Designing a minibinder for a Ruficoccus gamma-glutamylcyclotransferase

How does a small helical protein grip a surface made largely of loops? This site on gamma-glutamylcyclotransferase from Ruficoccus mixes aromatic rings and prolines, which offer nonpolar surface, with backbone groups available for hydrogen bonds and charged side chains of both signs. A binder has to cover the oily parts without stranding the polar ones.

The target sequence, which may be one domain of the protein, is: MRVFVYGTLKPGGFYWPRYAEGKVTAHQPARTRGLLYHLPAGYPALTEGEGWARGTLLTLKDEAALAGFDELEGYRIGRPPEQNDYQRRKVECEDEHGNSLGPVWAYLMLPEKVREMGGIRIHADTWTGPPV

The starting binder, 68 residues long, is: RVREALKNFDEDALREILREMGFSEEDIDRIVAYLRKHQRVIYRRFSRIPDEDDEEYFRYLARSVLSQ

Co-folded model of the target and the binder:
């Protein structure tokens, strides 16, 4: 199973050691359509829309690794969307040359939640993480 | 400390920590207001980082709140 990540779960990201390291069998640069925001709460959000978000496509070794991502991102299967922090959805993903990588999982935030949290539009297509 | 103050939303403790980190009272007001409004989601994610990184991450979080 494959997950596109664009924030704290990227290689070198803040949560990589606890949630991804040792649980990812392959990863590569990738991109998907959407609008990227920084939240004052310290992490990014992706919404549907006309734009690009660059990140990393991860291949996870098992469903337990995916469940760990769900726990961090505040998503539960079957829970009403307004009660989740993010929604896990299938998105079309591309490599850095524009070749399709097919549908993969990604965590998207509802636009109204982004607005509620004070999201700041990132016009560059990459979230660069917390400053060190 | 930081983790417990966020968990219980101990405003006095949070303000004292932010003063120790060098934030102005005006900035602390803005930070605390955002933390109060979004305490539950912020603590949920904060609790997932290693304890030894608490102060470093909290300083980052405070700066992030001020970026809006």
């Amino acid at each position: 199973m494959r997950v596109f990540v664009y924030g704290t779960l990227k290689p070198g990201g803040f949560y990589w050691p606890r949630y991804a390291e040792g649980k990812v069998t392959a990863h590569q640069p990738a991109r998907t359509r959407g609008l990227l925001y920084h939240l004052p709460a310290g992490y990014p959000a992706l919404t549907e829309g006309e734009g690009w978000a660059r990140g990393t496509l991860l291949t996870l070794k098992d469903e337990a690794a995916l469940a760990g991502f769900d726990e961090l991102e505040g998503y539960r299967i079957g829970r009403p969307p307004e009660q989740n922090d993010y929604q896990r959805r299938k998105v079309e993903c591309e490599d850095e040359h524009g070749n399709s990588l097919g549908p993969v999982w990604a965590y998207l935030m509802l636009p109204e939640k982004v607005r509620e949290m004070g999201g700041i539009r990132i016009h560059a297509d990459t979230w660069t993480g917390p400053p060190v | 400390r930081v983790r417990e103050a966020l968990k219980n939303f101990d405003e006095d403790a949070l303000r004292e920590i932010l003063r120790e980190m060098g934030f102005s009272e005006e900035d602390i007001d803005r930070i605390v207001a955002y933390l109060r409004k979004h305490q539950r989601v912020i603590y949920r994610r904060f609790s997932r980082i290693p304890d030894e990184d608490d102060e470093e991450y909290f300083r980052y979080l405070a700066r992030s709140v001020l970026s809006q």

Nothing here is measured in a laboratory: all structures and effects on binding are computational predictions. The binder meets the target mainly through its third and fourth helices. Each mutant is made from the baseline, the best design so far, and compared with it.

Do R44Q, R45K and S64E together make this a better binder? Result: no, the prediction is a worse one. In helix 3, the binder's Arg44 loses its salt bridge to target Asp85 and its hydrogen bonds to the backbone of Glu71 and Leu72. Lys45 still lies against target Tyr43 but lacks the arginine's links to Thr8, Tyr15 and Glu73. In helix 4, Glu64 rests on target Pro130, whereas serine hydrogen-bonds to target His38 and the nearby backbone. The binder shifts, and the lost polar contacts probably matter, though no single substitution can be blamed.

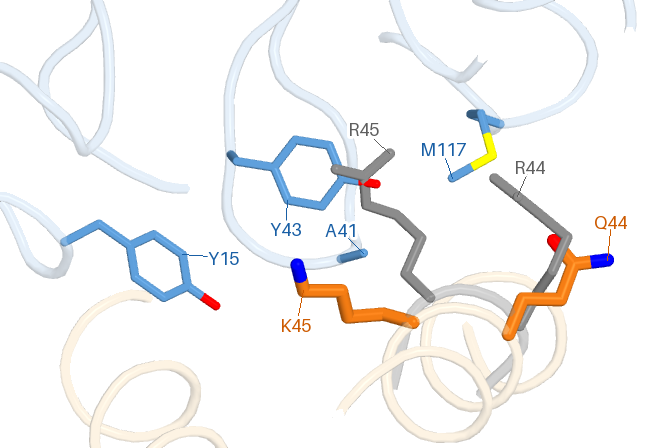
R45K and R44Q near target Tyr15, Ala41, Tyr43 and Met117, with the old binder laid onto the new pose, old side chains in gray, new ones in orange and target residues in blue. Throughout, dashed lines are the polar contacts of just the one model drawn; a bond that most other predictions lack is treated as absent in the text.

Would D53E make the binder better? Result: probably yes, according to the model. The binder's Asp53, in helix 4, has no steady contact with the target. Glutamate carries the same charge one carbon farther out and just brushes target Phe14. Reach may help, although so light a touch hardly explains the gain. D53E joins the baseline.

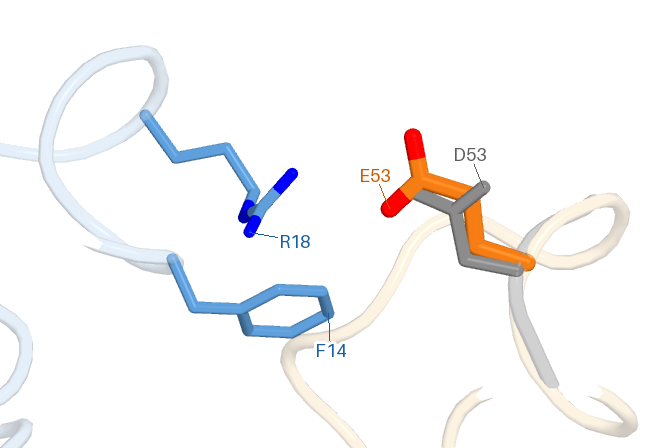
D53E beside target Phe14 and Arg18.

Does the mutant with R44L, E53V and S67V bind less well than the baseline? Result: yes, it is predicted to bind far less well. Leu44 cannot form the arginine's salt bridge or hydrogen bonds, and only grazes target Met117. In helix 4, Val53 settles against target Arg18 and Val67 against Pro131, while the binder shifts. The added nonpolar contact apparently fails to repay the loss of polar groups.

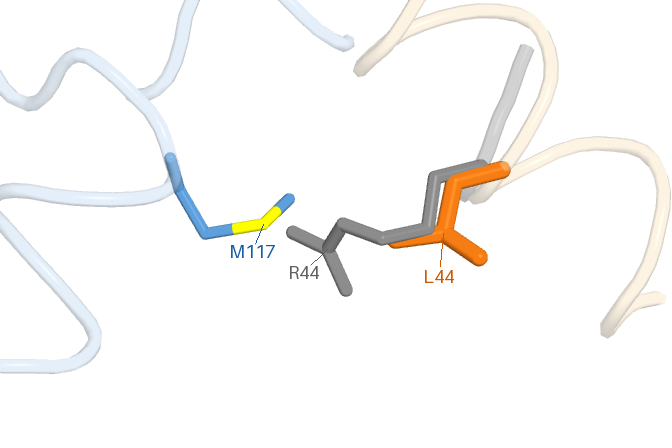
R44L near target Met117, with the old binder laid onto the new pose.

Does R48K make this a better binder? Result: no, the prediction is about the same. At the end of helix 3, lysine preserves the arginine's salt bridge to target Glu71 and its contact with Tyr19. It also leans on Leu72, while a backbone hydrogen bond to target Arg18 disappears. Either long, positive side chain seems to serve, and the baseline keeps Arg48.

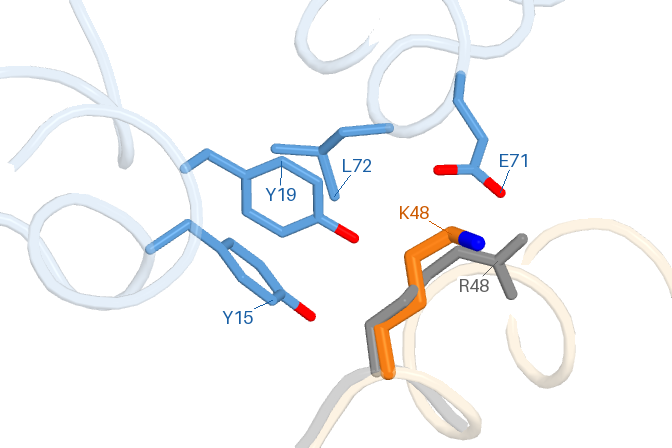
R48K among target Tyr15, Tyr19, Glu71 and Leu72.

Would I49W, V65W and Q68M improve the binder? Result: probably not; the mutant looks far worse in the model. In the baseline, Ile49, in the loop after helix 3, sits against target Phe14 and Tyr15. Val65 in helix 4 and the terminal Gln68 both meet target Pro40. The mutant cannot be placed reliably on the target. Two bulky tryptophans may crowd the interface, but that remains a guess.

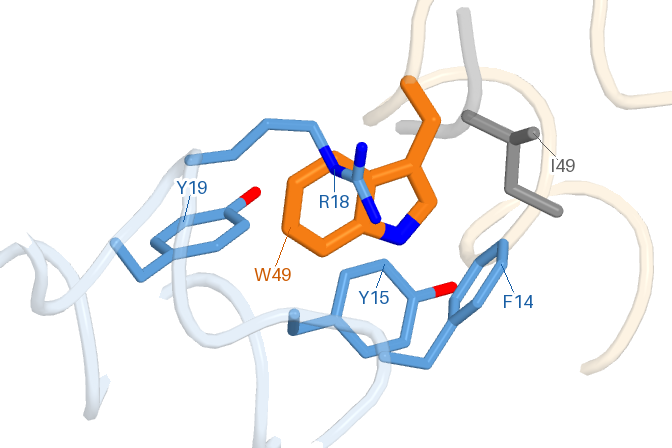
I49W near target Phe14, Tyr15, Arg18 and Tyr19, with the mutant laid onto the earlier design's pose.

Does the mutant with V41M and Y60K bind less well than the baseline? Result: yes, weaker binding is predicted. Met41 extends from helix 3 to target Tyr43, Asp85, Lys113 and Met117, filling more space than valine. In helix 4, however, Tyr60 covers target Gly42 and Pro130 and hydrogen-bonds to the Gly42 backbone, whereas lysine finds no lasting partner. Losing the ring probably outweighs whatever methionine adds.

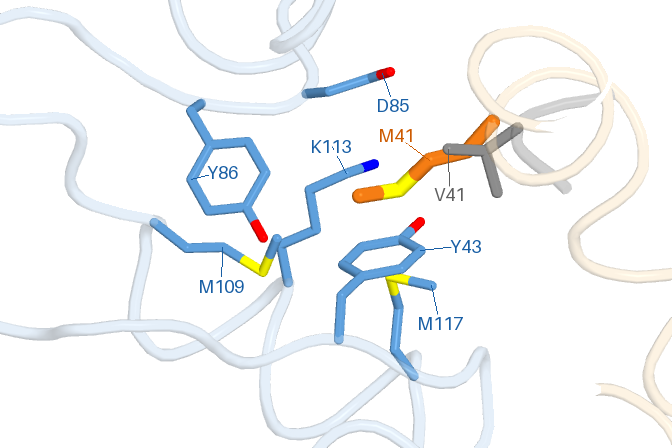
V41M among target Tyr43, Asp85, Lys113 and Met117.

Does R44T make this a better binder? Result: no, a worse one is predicted. Threonine is short and neutral, and loses the arginine's hold on target Asp85 and the backbone of Glu71 and Leu72. The binder's Ile42 also leaves target Ala41, and its Arg45 loses the hydrogen bond to Thr8. This lone substitution suggests that the length and charge of Arg44 help seat its neighbors too.

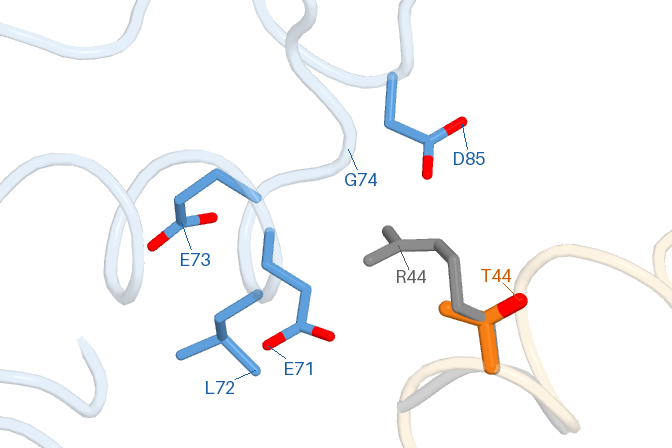
R44T near target Glu71, Leu72 and Asp85.

Would V41I, R45Q and R48D make the binder better? Result: probably not; the prediction looks far worse, with no dependable bound arrangement. Isoleucine slightly enlarges a residue that has little contact with the target. The other substitutions remove the positive charges paired with target Glu73 and Glu71, and Asp48 puts a negative charge in place of one. Repulsion from this acidic stretch is a plausible cause, though the effects cannot be separated.

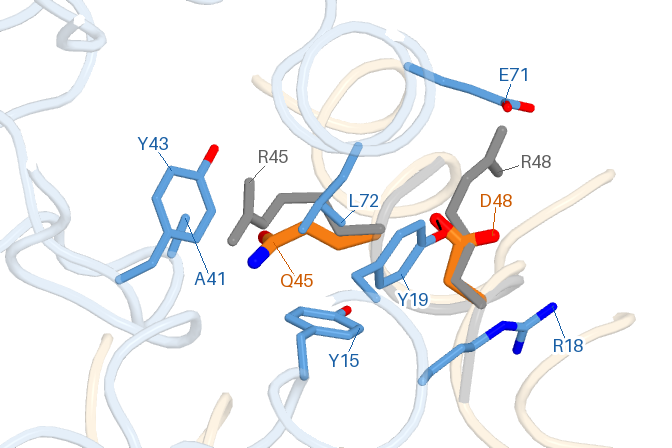
R48D and R45Q near target Tyr15, Arg18, Tyr43 and Glu71.

Does the mutant with Y34H and Q39Y bind less well than the baseline? Result: no, it is predicted to bind better. In helix 3, Tyr34 spans target Pro40, Ala41 and Met117. The smaller histidine concentrates on Pro40, touching its ring and hydrogen-bonding to its backbone. Neither glutamine nor tyrosine at binder position 39 contacts the target steadily. The binder shifts: its His38 moves onto Pro40, its Val41 meets Met117, and its Arg44 releases the Glu71 backbone. The new seating may explain the gain, and both substitutions are carried forward. In this baseline, binder Arg48 pairs with target Asp85, and binder Glu53 with target Arg18.

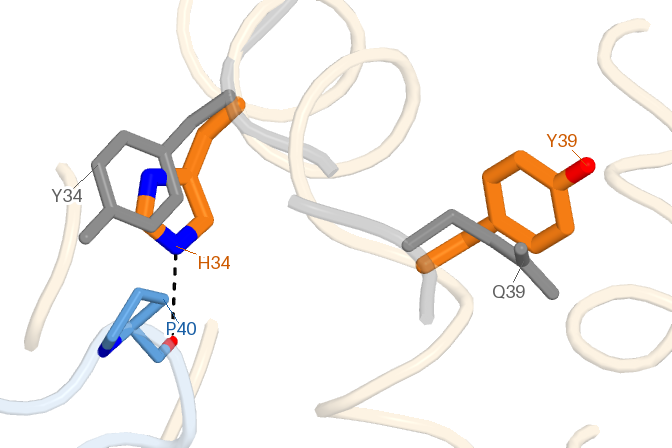
Y34H and Q39Y with target Pro40, the old binder laid onto the new pose.

Do S64H and S67A make this a better binder? Result: no, the model predicts a worse one. Both serines now face target Pro130 from helix 4. Ala67 keeps that contact, and His64 adds Trp127, Gly129 and a hydrogen bond to the target's His38. The contacts do not explain the decline, a reminder that touching more of the target need not help.

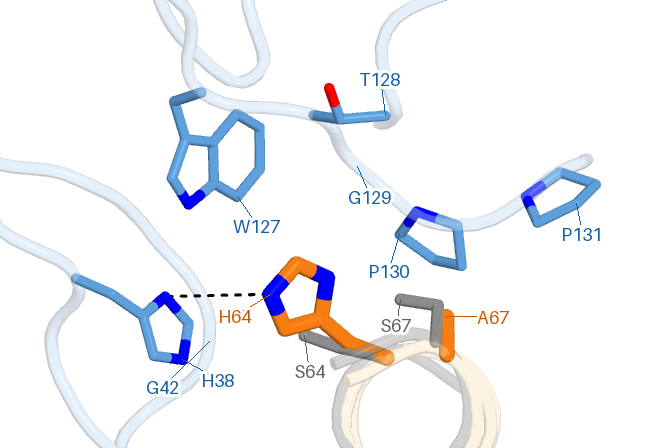
S64H and S67A near target His38, Trp127, Gly129 and Pro130.

Would E53D improve the binder? Result: probably not; it looks far worse in the prediction. The binder's Glu53 both lies along target Arg18 and forms a salt bridge with it. Aspartate keeps the bridge but loses the packing. That difference seems small for so large a drop, yet it agrees with the earlier comparison of these residues: length appears to count here as well as charge.

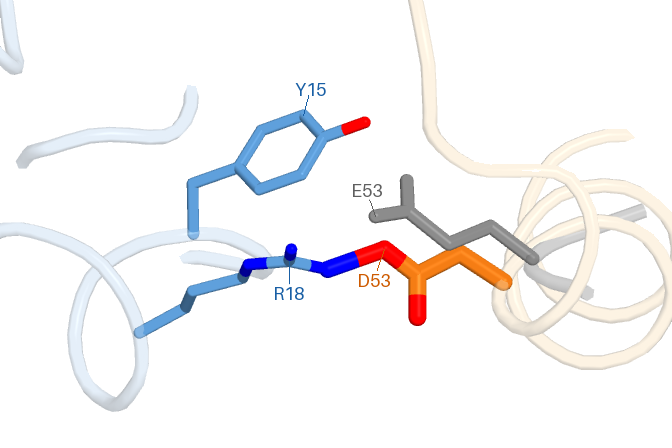
E53D beside target Tyr15 and Arg18.

Does the mutant with I42V and R48Q bind less well than the baseline? Result: no, it is expected to bind about as well. In helix 3, Val42 only skims target Ala41, where isoleucine rests firmly. Gln48 gives up the salt bridge to target Asp85 and retains a faint touch. Neither contact seems essential in this pose, and the baseline is unchanged.

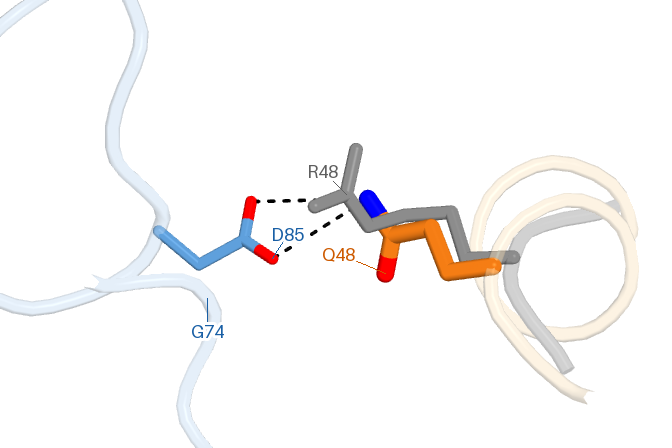
R48Q near target Gly74 and Asp85.

Do I31V and R63G make this a better binder? Result: no, the computed outcome is worse. Binder position 31, in helix 3, stays clear of the target with either residue. In helix 4, Arg63 lies against target Pro130 and hydrogen-bonds to the Pro131 backbone, and glycine loses nearly all of this. Glycine also tends to destabilize helices, so the cost could come from the binder's fold as well as its interface.

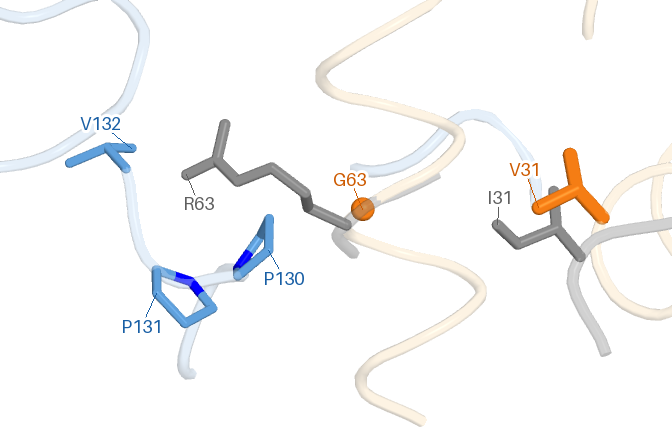
R63G and I31V, with target Pro130, Pro131 and Val132.

Would N8D, H38N and R45K make the binder better? Result: probably yes, the model says. Binder position 8 lies in a loop and has no steady target contact before or after. In helix 3, Asn38 takes over the histidine's place on target Pro40, and Lys45 preserves the hydrogen bond to Tyr15 and the contact with Tyr43. Binder Arg44 gains contact with target Met117, but little else accounts for the improvement. R45K also appears in an earlier, poorer mutant, so its own contribution is uncertain. All three enter the baseline.

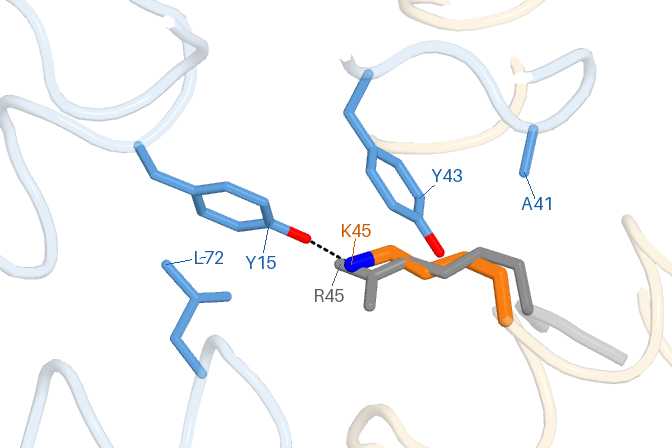
R45K among target Tyr15, Ala41, Tyr43 and Leu72.

Does the mutant with R48M and Q68V bind less well than the baseline? Result: yes, far less well by prediction. Met48 touches target Asp85 without offering it a polar partner, and Val68 loses a glancing contact with the target's His38. Binder Arg44 also loses Met117 and the salt bridge it now makes to Glu116, while Lys45 loses its hydrogen bond to Tyr15. Since glutamine is tolerated at position 48, these wider losses may matter more than the missing charge.

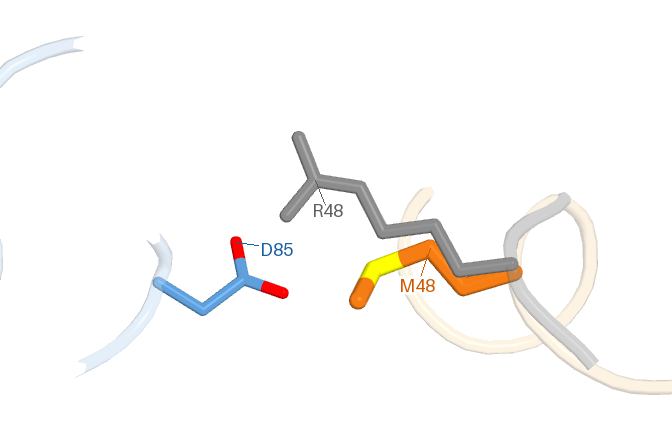
R48M beside target Asp85.

Does R63K make this a better binder? Result: no, the model finds little difference. Lysine lies against target Pro130 much as arginine does. Together with the glycine mutant, this suggests that a long side chain is useful here, whichever positive group ends it. Arg63 stays.

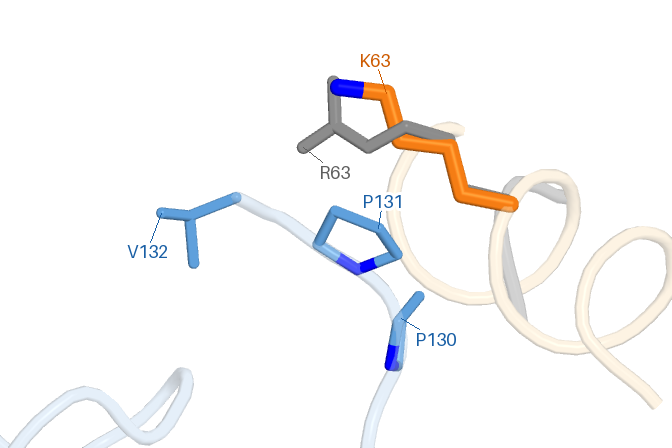
R63K beside target Pro130, Pro131 and Val132.

Would R44N, Y57I and L61E improve the binder? Result: probably not; the prediction looks far worse and yields no trustworthy placement. In the baseline's helix 4, Tyr57 meets target Phe14 and Tyr15 and hydrogen-bonds to the Ala41 backbone, while Leu61 covers Ala41. Isoleucine lacks the ring and hydroxyl, glutamate brings charge to a nonpolar contact, and Asn44 cannot form a salt bridge with target Glu116. Any of these could contribute.

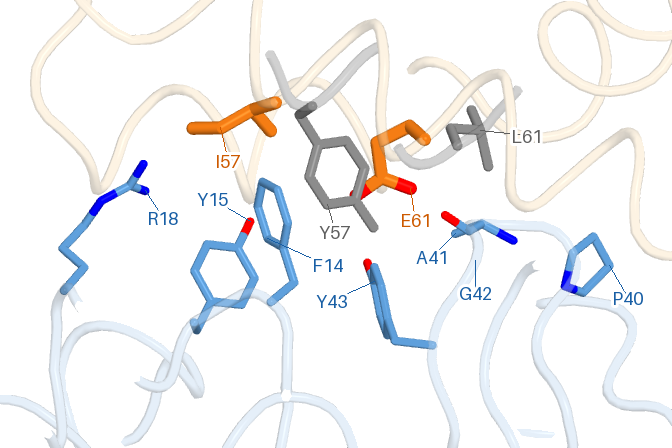
Y57I and L61E near target Phe14, Tyr15, Pro40 and Ala41.

Does the mutant with R44A, Y60K and S67T bind less well than the baseline? Result: yes, it is predicted to be far weaker, and its position on the target is uncertain. Ala44 removes the side chain that reaches target Glu116 and Met117. Lys60 replaces the ring lying across target Phe14, Gly42 and Pro130, and Thr67 adds a methyl group beside Pro130. Earlier mutants make the arginine and tyrosine losses the likelier causes.

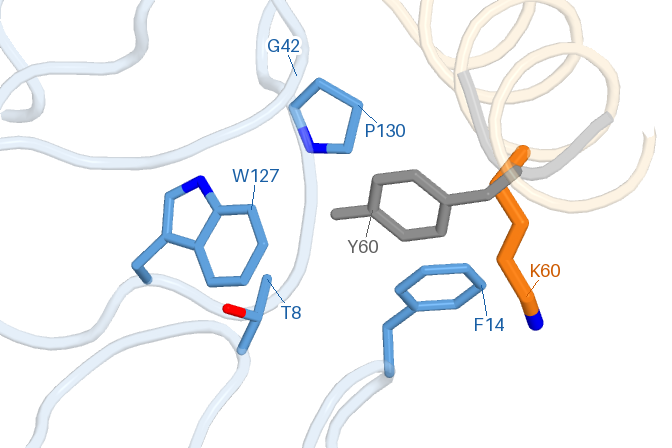
Y60K near target Phe14, Gly42, Trp127 and Pro130.

The best design overall carries N8D, Y34H, H38N, Q39Y, R45K and D53E. It is predicted to bind far better than the starting design, with a confidently modelled interface. Its sequence is: RVREALKDFDEDALREILREMGFSEEDIDRIVAHLRKNYRVIYRKFSRIPDEEDEEYFRYLARSVLSQ

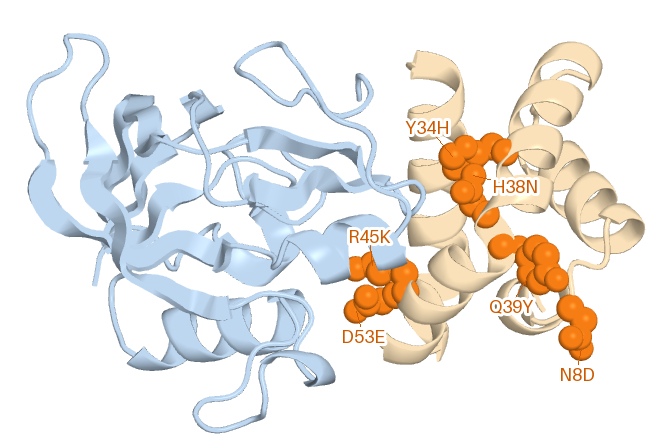
The whole final complex, with the target in pale blue, the binder in pale orange and side chains that differ from the start as orange spheres.

What, then, does this target want? Along helix 4, the predictions favor glutamate at binder position 53, long enough to lie along target Arg18, which binder Glu56 also pairs with. They favor keeping Tyr57 and Tyr60 against target Phe14, with hydrogen bonds to the backbone of Ala41 and Gly42, and Leu61 over Ala41, although these three are changed only in combinations. Target Pro130 is well served by arginine or lysine at 63 and serines at 64 and 67.

Along helix 3, the favored arrangement puts His34 and Asn38 on target Pro40, modest nonpolar residues at 41 and 42, and Lys45 against target Tyr15 and Tyr43. Arginine is preferred at 44, where every mutant that replaces it is predicted to be worse. Position 48 accepts arginine, lysine or glutamine in the settings tried.

The predictions argue against shortening Arg44 or Glu53, or giving up the helix 4 tyrosines. More tentatively, they disfavor aspartate or methionine at 48, tryptophans at 49 and 65, charge at 61, glycine at 63 and larger residues at 64.